A nanobody against a Fusobacteriaceae PAS domain-containing protein

The target is a PAS domain-containing protein from Fusobacteriaceae, and the sequence used here may be just one domain of it. The site combines a helical stretch with a neighbouring set of beta strands. The binder is a 120-residue nanobody, numbered sequentially rather than by an antibody scheme.

Target: METGFLDKNMLDFIKNILDIDLSKDLIFIKNNNFEYSYVNSVFCDMFNLKIEDVIGKKDKDIFKDKMAILTCQKSDIKAYDLNYLIHEEEIFSKKFRVLKVKINLGNKRDGLLCFAKLDKDNTI

Starting binder: QVQLVESGGGLVQAGGSLRLSCAASGSIFIIAIAGWYRQAPGKQREVVATSISGVGTYYADSVKGRFTISRDNDKNTVDLQMNNLKPEDTADYYCRAVITRGHTLLGTYWGQGTQVTVSS

Co-folded model of the target and the binder:
């Protein structure tokens, strides 16, 4: 398969994702309706959520910050259109470097696999 | 239970070629992100090539133009074609991948490794 060339910033982020720190990094999957189908424990702990209140829900059902919800929705749509997106997001005054990757979820369904690394230089 | 299995290593003369393959067990597992790593004796493990499903690839400078990572969606494998091999490519080669099953992240896994030896 011939695909595009990844730049150095993408490489550095992919290296970090393949060496994921499961105690610090957010990991989640959204289905093609942008409903959460998977979240790791770090996600739940950081946002003070129970997993049963997240699975099957959209960002608007979980978060109250309308600007953050809109930003996440726009980036989710962009990641679907481009097959991946690397960008920075700020949620609850915390800055993340985020990778969103369109993946095959089986049975011809697509979804987004998302990794978010907290950027310590921008938290206080 | 997910298992990554590498194959294709061996002994080859300098200038030769090898094709490594990495497979996830079972057809229901998806390799979303994969990388090939290598570790030479006395050196740290380094990334050689990275593939993101349906997006793109990356290569370390030392292998650009000689190595090609590719996917086979029918076999659910990620292969590394290594051409014009040099003695400094001698290493244990490892596949690492982020694996999903449907809507579930199963985790990040290492293969057991396959030895590549390039003789002069």
């Amino acid at each position: 398969m011939e695909t595009g060339f990844l730049d150095k910033n993408m490489l550095d982020f992919i290296k970090n994702i393949l060496d994921i720190d499961l105690s610090k990094d957010l990991i989640f999957i959204k289905n093609n309706n942008f409903e959460y189908s998977y979240v790791n424990s770090v996600f739940c702990d950081m946002f003070n959520l129970k997993i049963e209140d997240v699975i099957g829900k959209k960002d608007k059902d979980i978060f109250k910050d309308k600007m953050a919800i809109l930003t996440c929705q726009k980036s989710d749509i962009k990641a679907y259109d481009l097959n991946y997106l690397i960008h920075e997001e700020e949620i609850f005054s915390k800055k993340f470097r985020v990778l969103k990757v369109k993946i095959n979820l089986g049975n011809k369904r697509d979804g987004l696999l998302c990794f978010a690394k907290l950027d310590k230089d921008n938290t206080i | 239970q997910v298992q990554l299995v590498e194959s294709g290593g061996g002994l080859v003369q300098a200038g030769g070629s090898l094709r490594l393959s990495c497979a996830a067990s079972g057809s229901i597992f998806i390799i979303a992100i994969a990388g090939w790593y290598r570790q030479a004796p006395g050196k740290q493990r380094e990334v050689v090539a990275t593939s993101i499903s349906g997006v793109g690839t990356y290569y370390a400078d030392s292998v650009k133009g000689r190595f090609t990572i590719s996917r086979d969606n029918d076999k659910n494998t990620v292969d590394l074609q290594m051409n014009n091999l040099k003695p400094e490519d001698t290493a244990d080669y490892y596949c690492r991948a982020v694996i999903t099953r449907g809507h579930t992240l199963l985790g990040t896994y290492w293969g057991q490794g396959t030895q590549v030896t390039v003789s002069s």

All structures and effects on binding described here are computed predictions, not measurements.

At the start, binder Ile33, Tyr37 and Arg96 gather around target Leu18, with Arg96 also forming a salt bridge to Asp19. In CDR2, Ile52 lies against target Ile14 and Val101, while in CDR3, His103 and Leu105 reach target Ser37 and Tyr38. Each candidate is made from the best design so far, the reference, and compared with it. Replacements always refer to the binder.

The predicted effect of p.Gly54Leu on binding is strongly favorable. Gly54 in CDR2 only grazes target Asn83, whereas leucine rests against both Asn83 and Lys102, plausibly covering surface that glycine leaves open. The binder also moves, gaining hydrogen bonds from its Tyr37 to target Asp19 and losing the Arg96 salt bridge, so the benefit need not be purely local. This candidate becomes the reference.

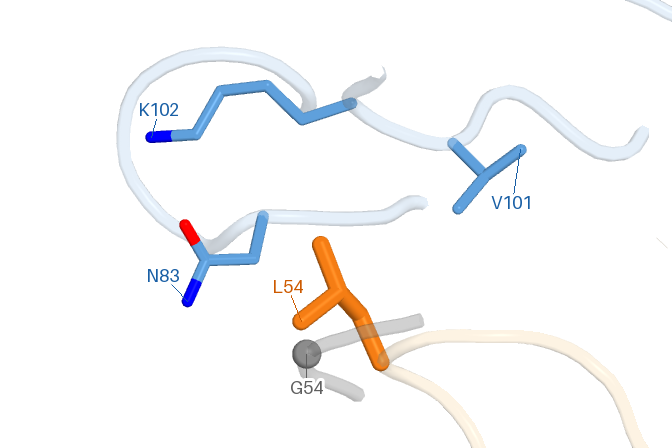
The p.Gly54Leu site, with the old residue gray, the new one orange, and target Asn83, Val101 and Lys102 blue. Throughout, dashed lines are the polar contacts of just the one model drawn; the text follows the consensus of the predictions, so the two can differ.

When p.Ala97Pro is introduced, modelled binding is greatly weakened. Ala97, at the base of CDR3, hardly reaches target Leu18, and proline makes no lasting contact. Proline restricts the backbone and removes its amide hydrogen, which may disturb the loop's footing. The pose changes, the Tyr37 hydrogen bonds to target Asp19 disappear, and the replacement is dropped.

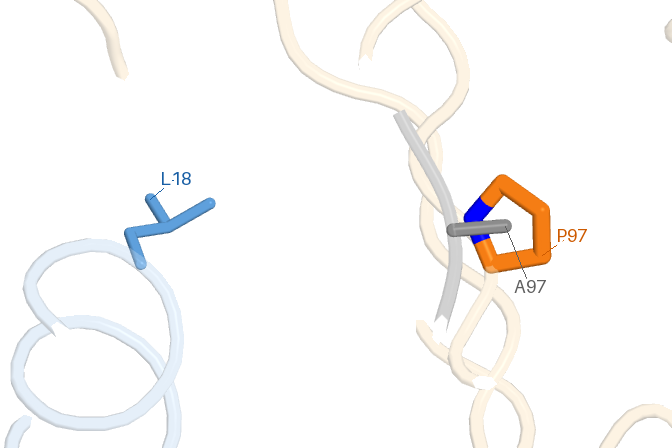
The p.Ala97Pro site beside target Leu18.

Consider p.Tyr59Phe/p.Thr104Asp. Predicted affinity is lowered. Position 59 in CDR2 trades a glancing contact with target Lys15 for packing against Thr3, while position 104 in CDR3 stays at the fringe of target Ile29 and Tyr38. A carboxylate may be unwelcome beside those residues, but the binder also shifts, parting its Ile33 from target Ile17, and neither replacement can be singled out. The reference stands.

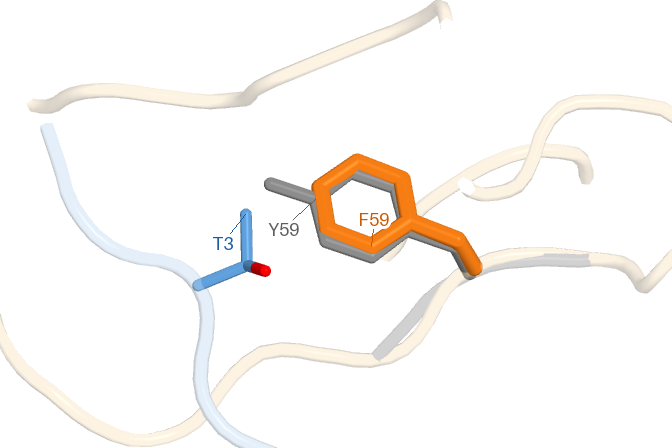
The p.Tyr59Phe site near target Thr3, with the old binder laid onto the new pose.

For p.Ile52Val/p.Leu54Glu, the computed verdict is a large setback. Ile52 lies against target Ile17 and Leu99, but the shorter valine meets Leu6 and Met10 in a displaced pose. Glu54 still touches target Lys102, without a salt bridge, and its backbone hydrogen-bonds to Asn83. Reduced hydrophobic bulk in CDR2 is a plausible cause, and both are discarded.

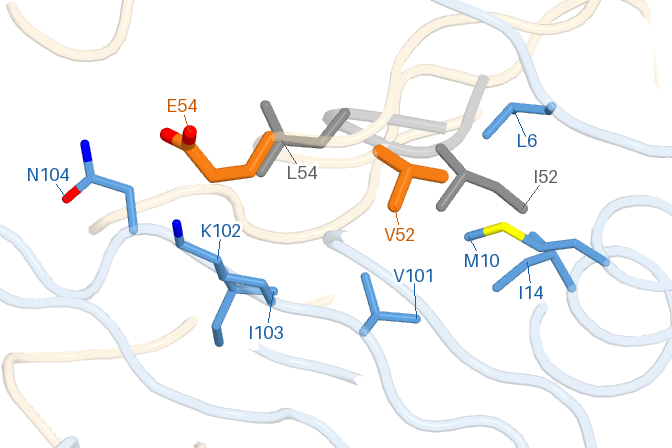
The p.Ile52Val/p.Leu54Glu sites with target Leu6, Met10, Val101 and Lys102.

The pair p.Ile30Ser/p.Leu105Ile is predicted to make the binder less potent. Serine in CDR1 gives up a faint contact with target Asn104. Isoleucine at 105 keeps target Tyr38 and adds Ile27 and Leu113, but binder His103 loses its backbone hydrogen bond to Ser37, and binder Thr100 leaves target Ile103. Branching close to the backbone may unsettle CDR3 despite the extra packing. Neither is kept.

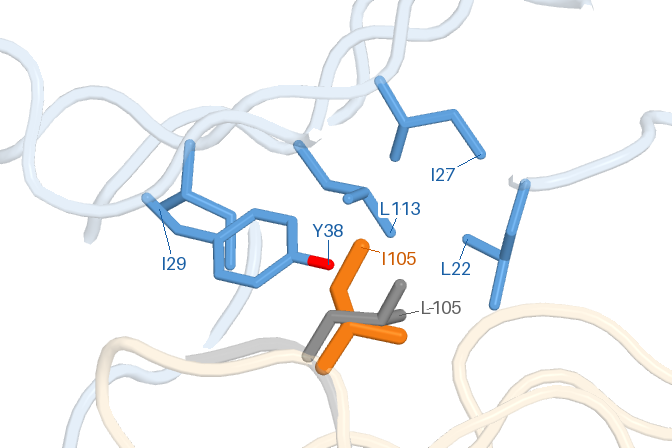
The p.Leu105Ile site among target Ile27, Tyr38 and Leu113.

Should p.Ile52Leu/p.Val55Thr be made, recognition of the target is expected to improve. Leu52 keeps target Ile17 and exchanges Leu99 for Tyr84. Val55 had packed on that tyrosine, and threonine, similar in shape but carrying a hydroxyl, instead hydrogen-bonds to target Asn83. As the binder resettles, its Ala32 and Ile33 gain target Ile103 and Val101 respectively, while Tyr37 releases Asp19. The pair seems to match greasy and polar groups to suitable partners, and both enter the reference.

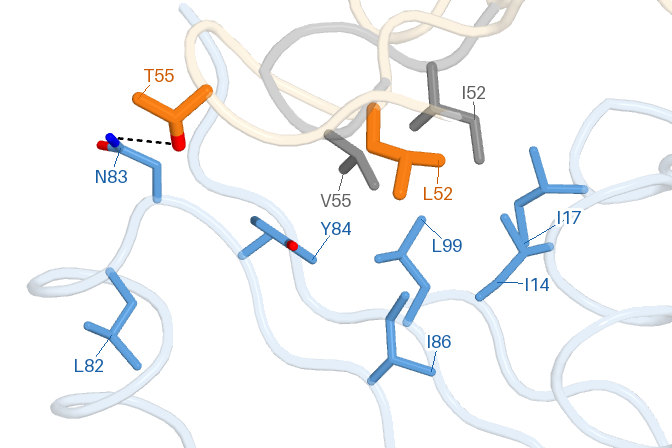
The p.Ile52Leu/p.Val55Thr sites with target Ile17, Asn83, Tyr84 and Leu99.

The modelled effect of p.Tyr59Phe/p.Arg96Trp is strongly detrimental. Neither residue at 59 holds a steady contact. Arg96 in CDR3 packs on target Leu18, hydrogen-bonds to its backbone and pairs with Asp19, whereas tryptophan offers only packing on Ile17 and Leu18. The pose moves, and binder Ala32 and Ile33 lose target Ile103 and Leu18 respectively. In this setting the lost polar contacts appear to go uncompensated, though Phe59 may contribute. The reference is unchanged.

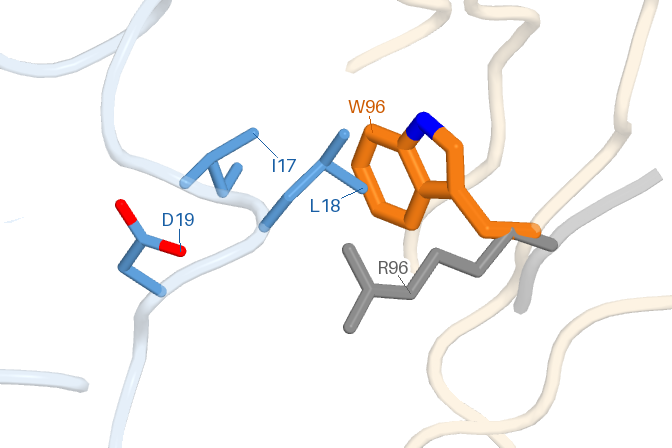
The p.Arg96Trp site with target Ile17, Leu18 and Asp19.

With p.Ile33Phe/p.Leu105Asp introduced, predicted binding is much weaker. In the reference, Ile33 of CDR1 nestles among target Leu18, Val101 and Leu113, and binder Leu105 lies on Tyr38 and Phe115. The candidate cannot be placed with confidence, so its contacts are unknown. A bulky ring could crowd the first patch and a charge would suit the second poorly. The pair is set aside.

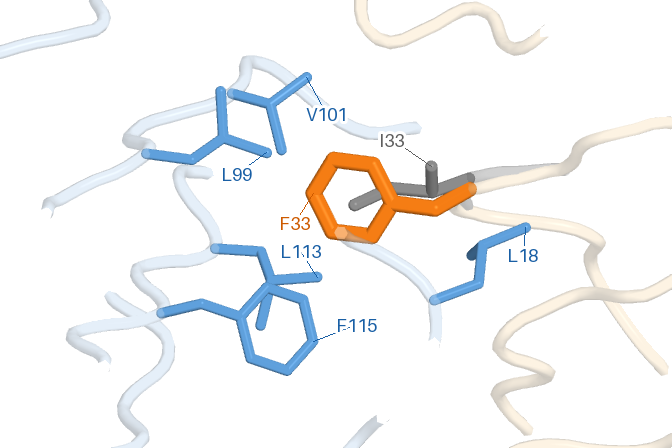
The p.Ile33Phe variant laid onto the earlier pose, with target Leu18, Val101, Leu113 and Phe115.

Now take p.Ala32Gly/p.Thr104Val. Computed affinity is about the same. Glycine loses the alanine's contact with target Ile103, and valine loses the threonine's contact with Tyr38. Meanwhile binder Ser53 and Thr55 gain hydrogen bonds to the target backbone at Asn83 and Leu82. Either the lost contacts matter little or the gains offset them, and the reference stays.

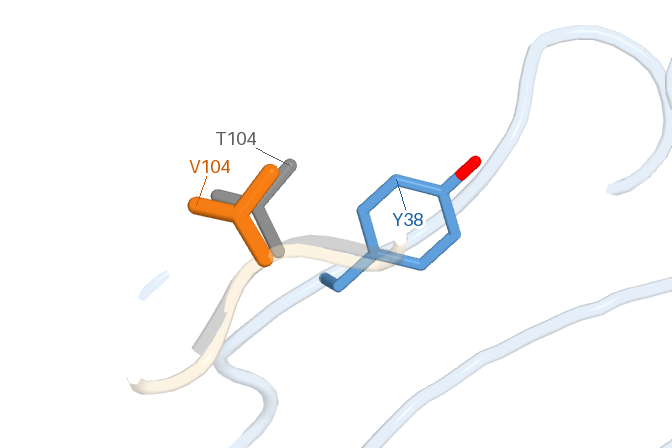
The p.Thr104Val site beside target Tyr38.

For p.Tyr58Gln/p.His103Thr, the prediction amounts to a neutral change. Tyr58 in CDR2 lies on target Ile14 and Lys15, while glutamine merely brushes Ile14. Thr103 lacks the histidine's contact with target Leu105 but still hydrogen-bonds to Ser37, through its backbone. The contacts do not explain why losing the tyrosine's packing costs so little. Neither is adopted.

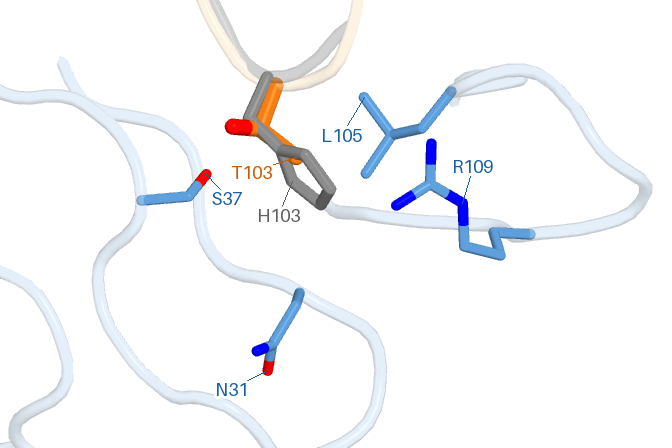
The p.His103Thr site with target Ser37 and Leu105.

The pair p.Ile33Pro/p.Leu52Gly is expected to leave the binder far less potent. It removes the isoleucine that meets target Leu18, Val101 and Leu113 together with the leucine that meets Ile17 and Tyr84, and no reliable pose emerges. Stripping two hydrophobic anchors while altering backbone flexibility in both loops is a likely explanation. Both are rejected.

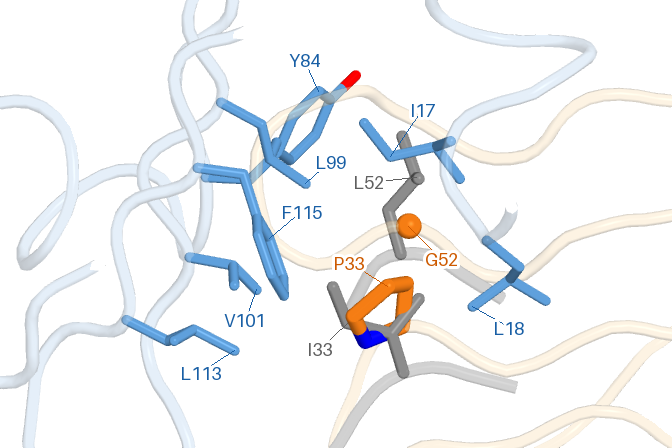
The p.Ile33Pro/p.Leu52Gly variant laid onto the earlier pose, with target Ile17, Leu18, Tyr84 and Val101.

Should p.Leu54Gly/p.Arg96Trp be made, modelled recognition improves. Leu54 has no steady contact in the current reference, so returning to glycine, which skims target Asn83, sacrifices little packing. Trp96 now spans target Ile14 as well as Ile17 and Leu18. It again forfeits the arginine's polar contacts, but in the new pose framework Arg45 takes over the salt bridge to target Asp19 and packs on Leu18. That handover and the wider reach of the ring may explain why tryptophan fares differently here than with Phe59 and Leu54, although no candidate tests it alone. Both are carried into the reference.

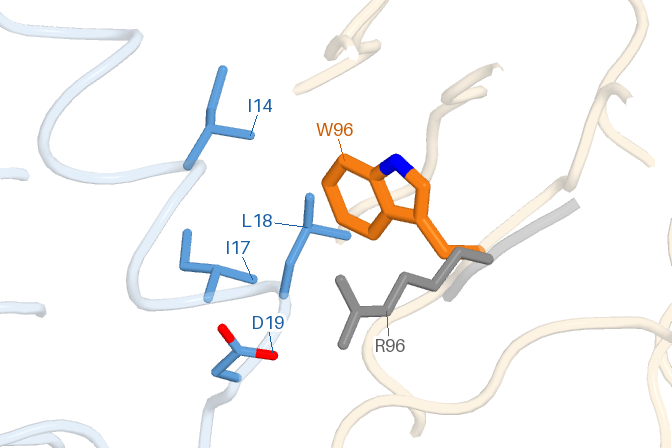
The p.Arg96Trp site with target Ile14, Ile17, Leu18 and Asp19.

The computed effect of p.Ser53Gln/p.Thr108Tyr is severely detrimental. Ser53 in CDR2 hydrogen-bonds to the backbone of target Asn83 and Lys102, and Thr108 in CDR3 does the same at Ile17 while touching Ile20. Both larger residues lose these bonds and only skim the surface, and binder Ile33 and Leu52 lose target Leu113 and Val101 respectively. Short hydroxyl side chains probably fit where longer ones cannot, and the reference retains them.

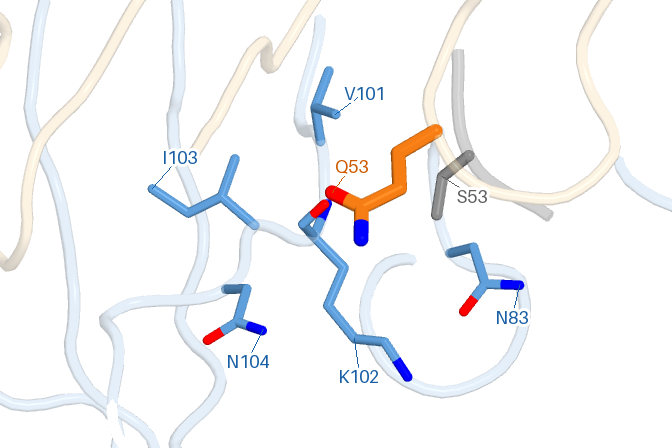
The p.Ser53Gln site with target Asn83, Val101 and Lys102.

When p.Ile30Arg/p.His103Gly is introduced, predicted binding is essentially unchanged. Ile30 touches target Asn104 and Leu105, and arginine meets Gly106 instead. Gly103 loses the contact with target Leu105 but keeps the backbone hydrogen bond to Ser37, which needs no side chain. As with threonine, the histidine ring appears dispensable. The reference is kept.

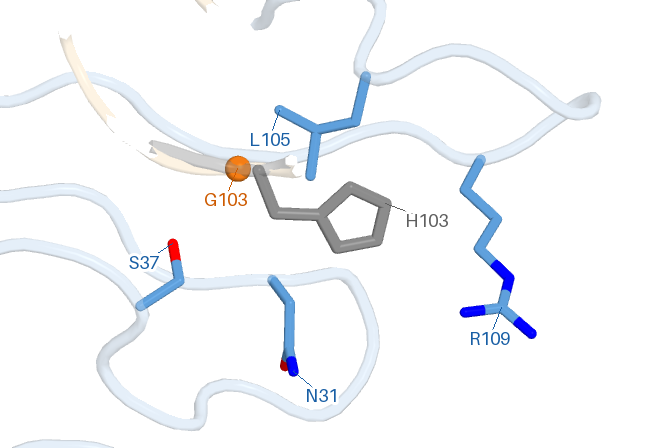
The p.His103Gly site with target Ser37 and Leu105.

Consider p.Thr100Val/p.Leu105Ala. Expected affinity is sharply lowered. Valine turns a marginal contact with target Ile29 into proper packing, but alanine scarcely reaches Tyr38, where binder Leu105 had covered both Tyr38 and Leu113. The pose shifts, and binder Ile33 also loses target Leu113. The shortened side chain is the likelier cause, though it is not isolated, and neither replacement is kept.

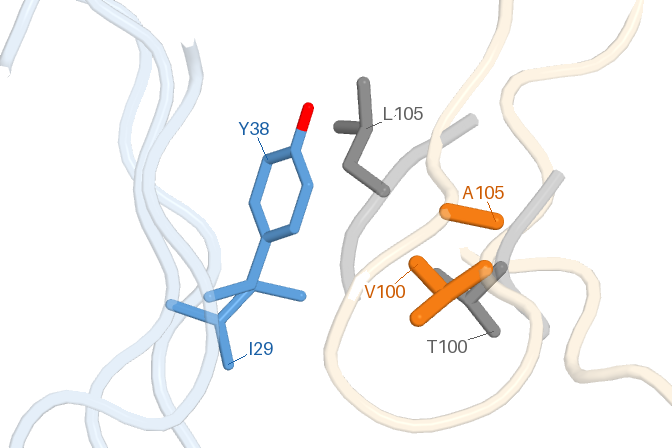
The p.Thr100Val/p.Leu105Ala sites with target Ile29 and Tyr38, the old binder laid onto the new pose.

The best design overall carries p.Ile52Leu/p.Val55Thr/p.Arg96Trp, with position 54 back at glycine. It is predicted to bind far better than the starting nanobody, and its modelled interface is confident.

Final binder: QVQLVESGGGLVQAGGSLRLSCAASGSIFIIAIAGWYRQAPGKQREVVATSLSGTGTYYADSVKGRFTISRDNDKNTVDLQMNNLKPEDTADYYCWAVITRGHTLLGTYWGQGTQVTVSS

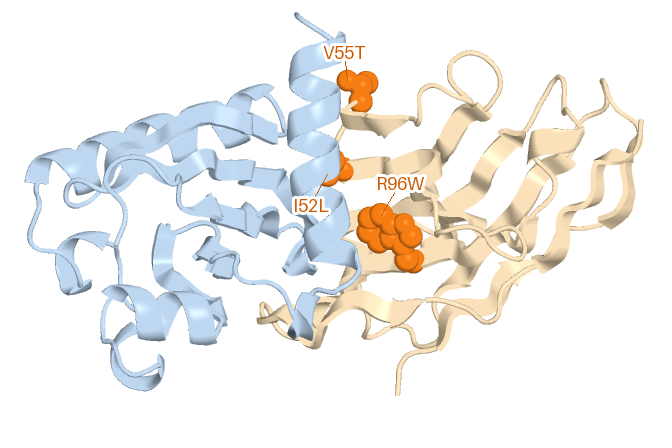
The final complex, with the target pale blue, the binder pale orange and side chains that differ from the start as orange spheres.

For this target, the predictions favor hydrophobic coverage of both helix and strands. Binder Ile33 meets target Val101, Leu113 and Phe115, Leu52 meets Met10, Tyr84 and Val101, and binder Leu105 meets Tyr38 and Leu113. All three positions seem to want medium-sized aliphatic side chains. Tryptophan at 96 suits target Ile14, Ile17 and Leu18, but is favored only in the setting with Gly54 and Tyr59, where Arg45 pairs with target Asp19. Leucine at 54 helps in the starting design and is later dispensable.

Around this core, the predictions favor small hydroxyl residues at binder 53 and 108 to bond with the target backbone, and threonine at 55 alongside Leu52. Position 103 seems to contribute mainly its backbone, and positions 30, 32 and 58 tolerate some change. They argue against proline at 97, enlarging 53 and 108 together, and shrinking, charging or reshaping the hydrophobic anchors, with the caution that most of these lessons come from paired replacements.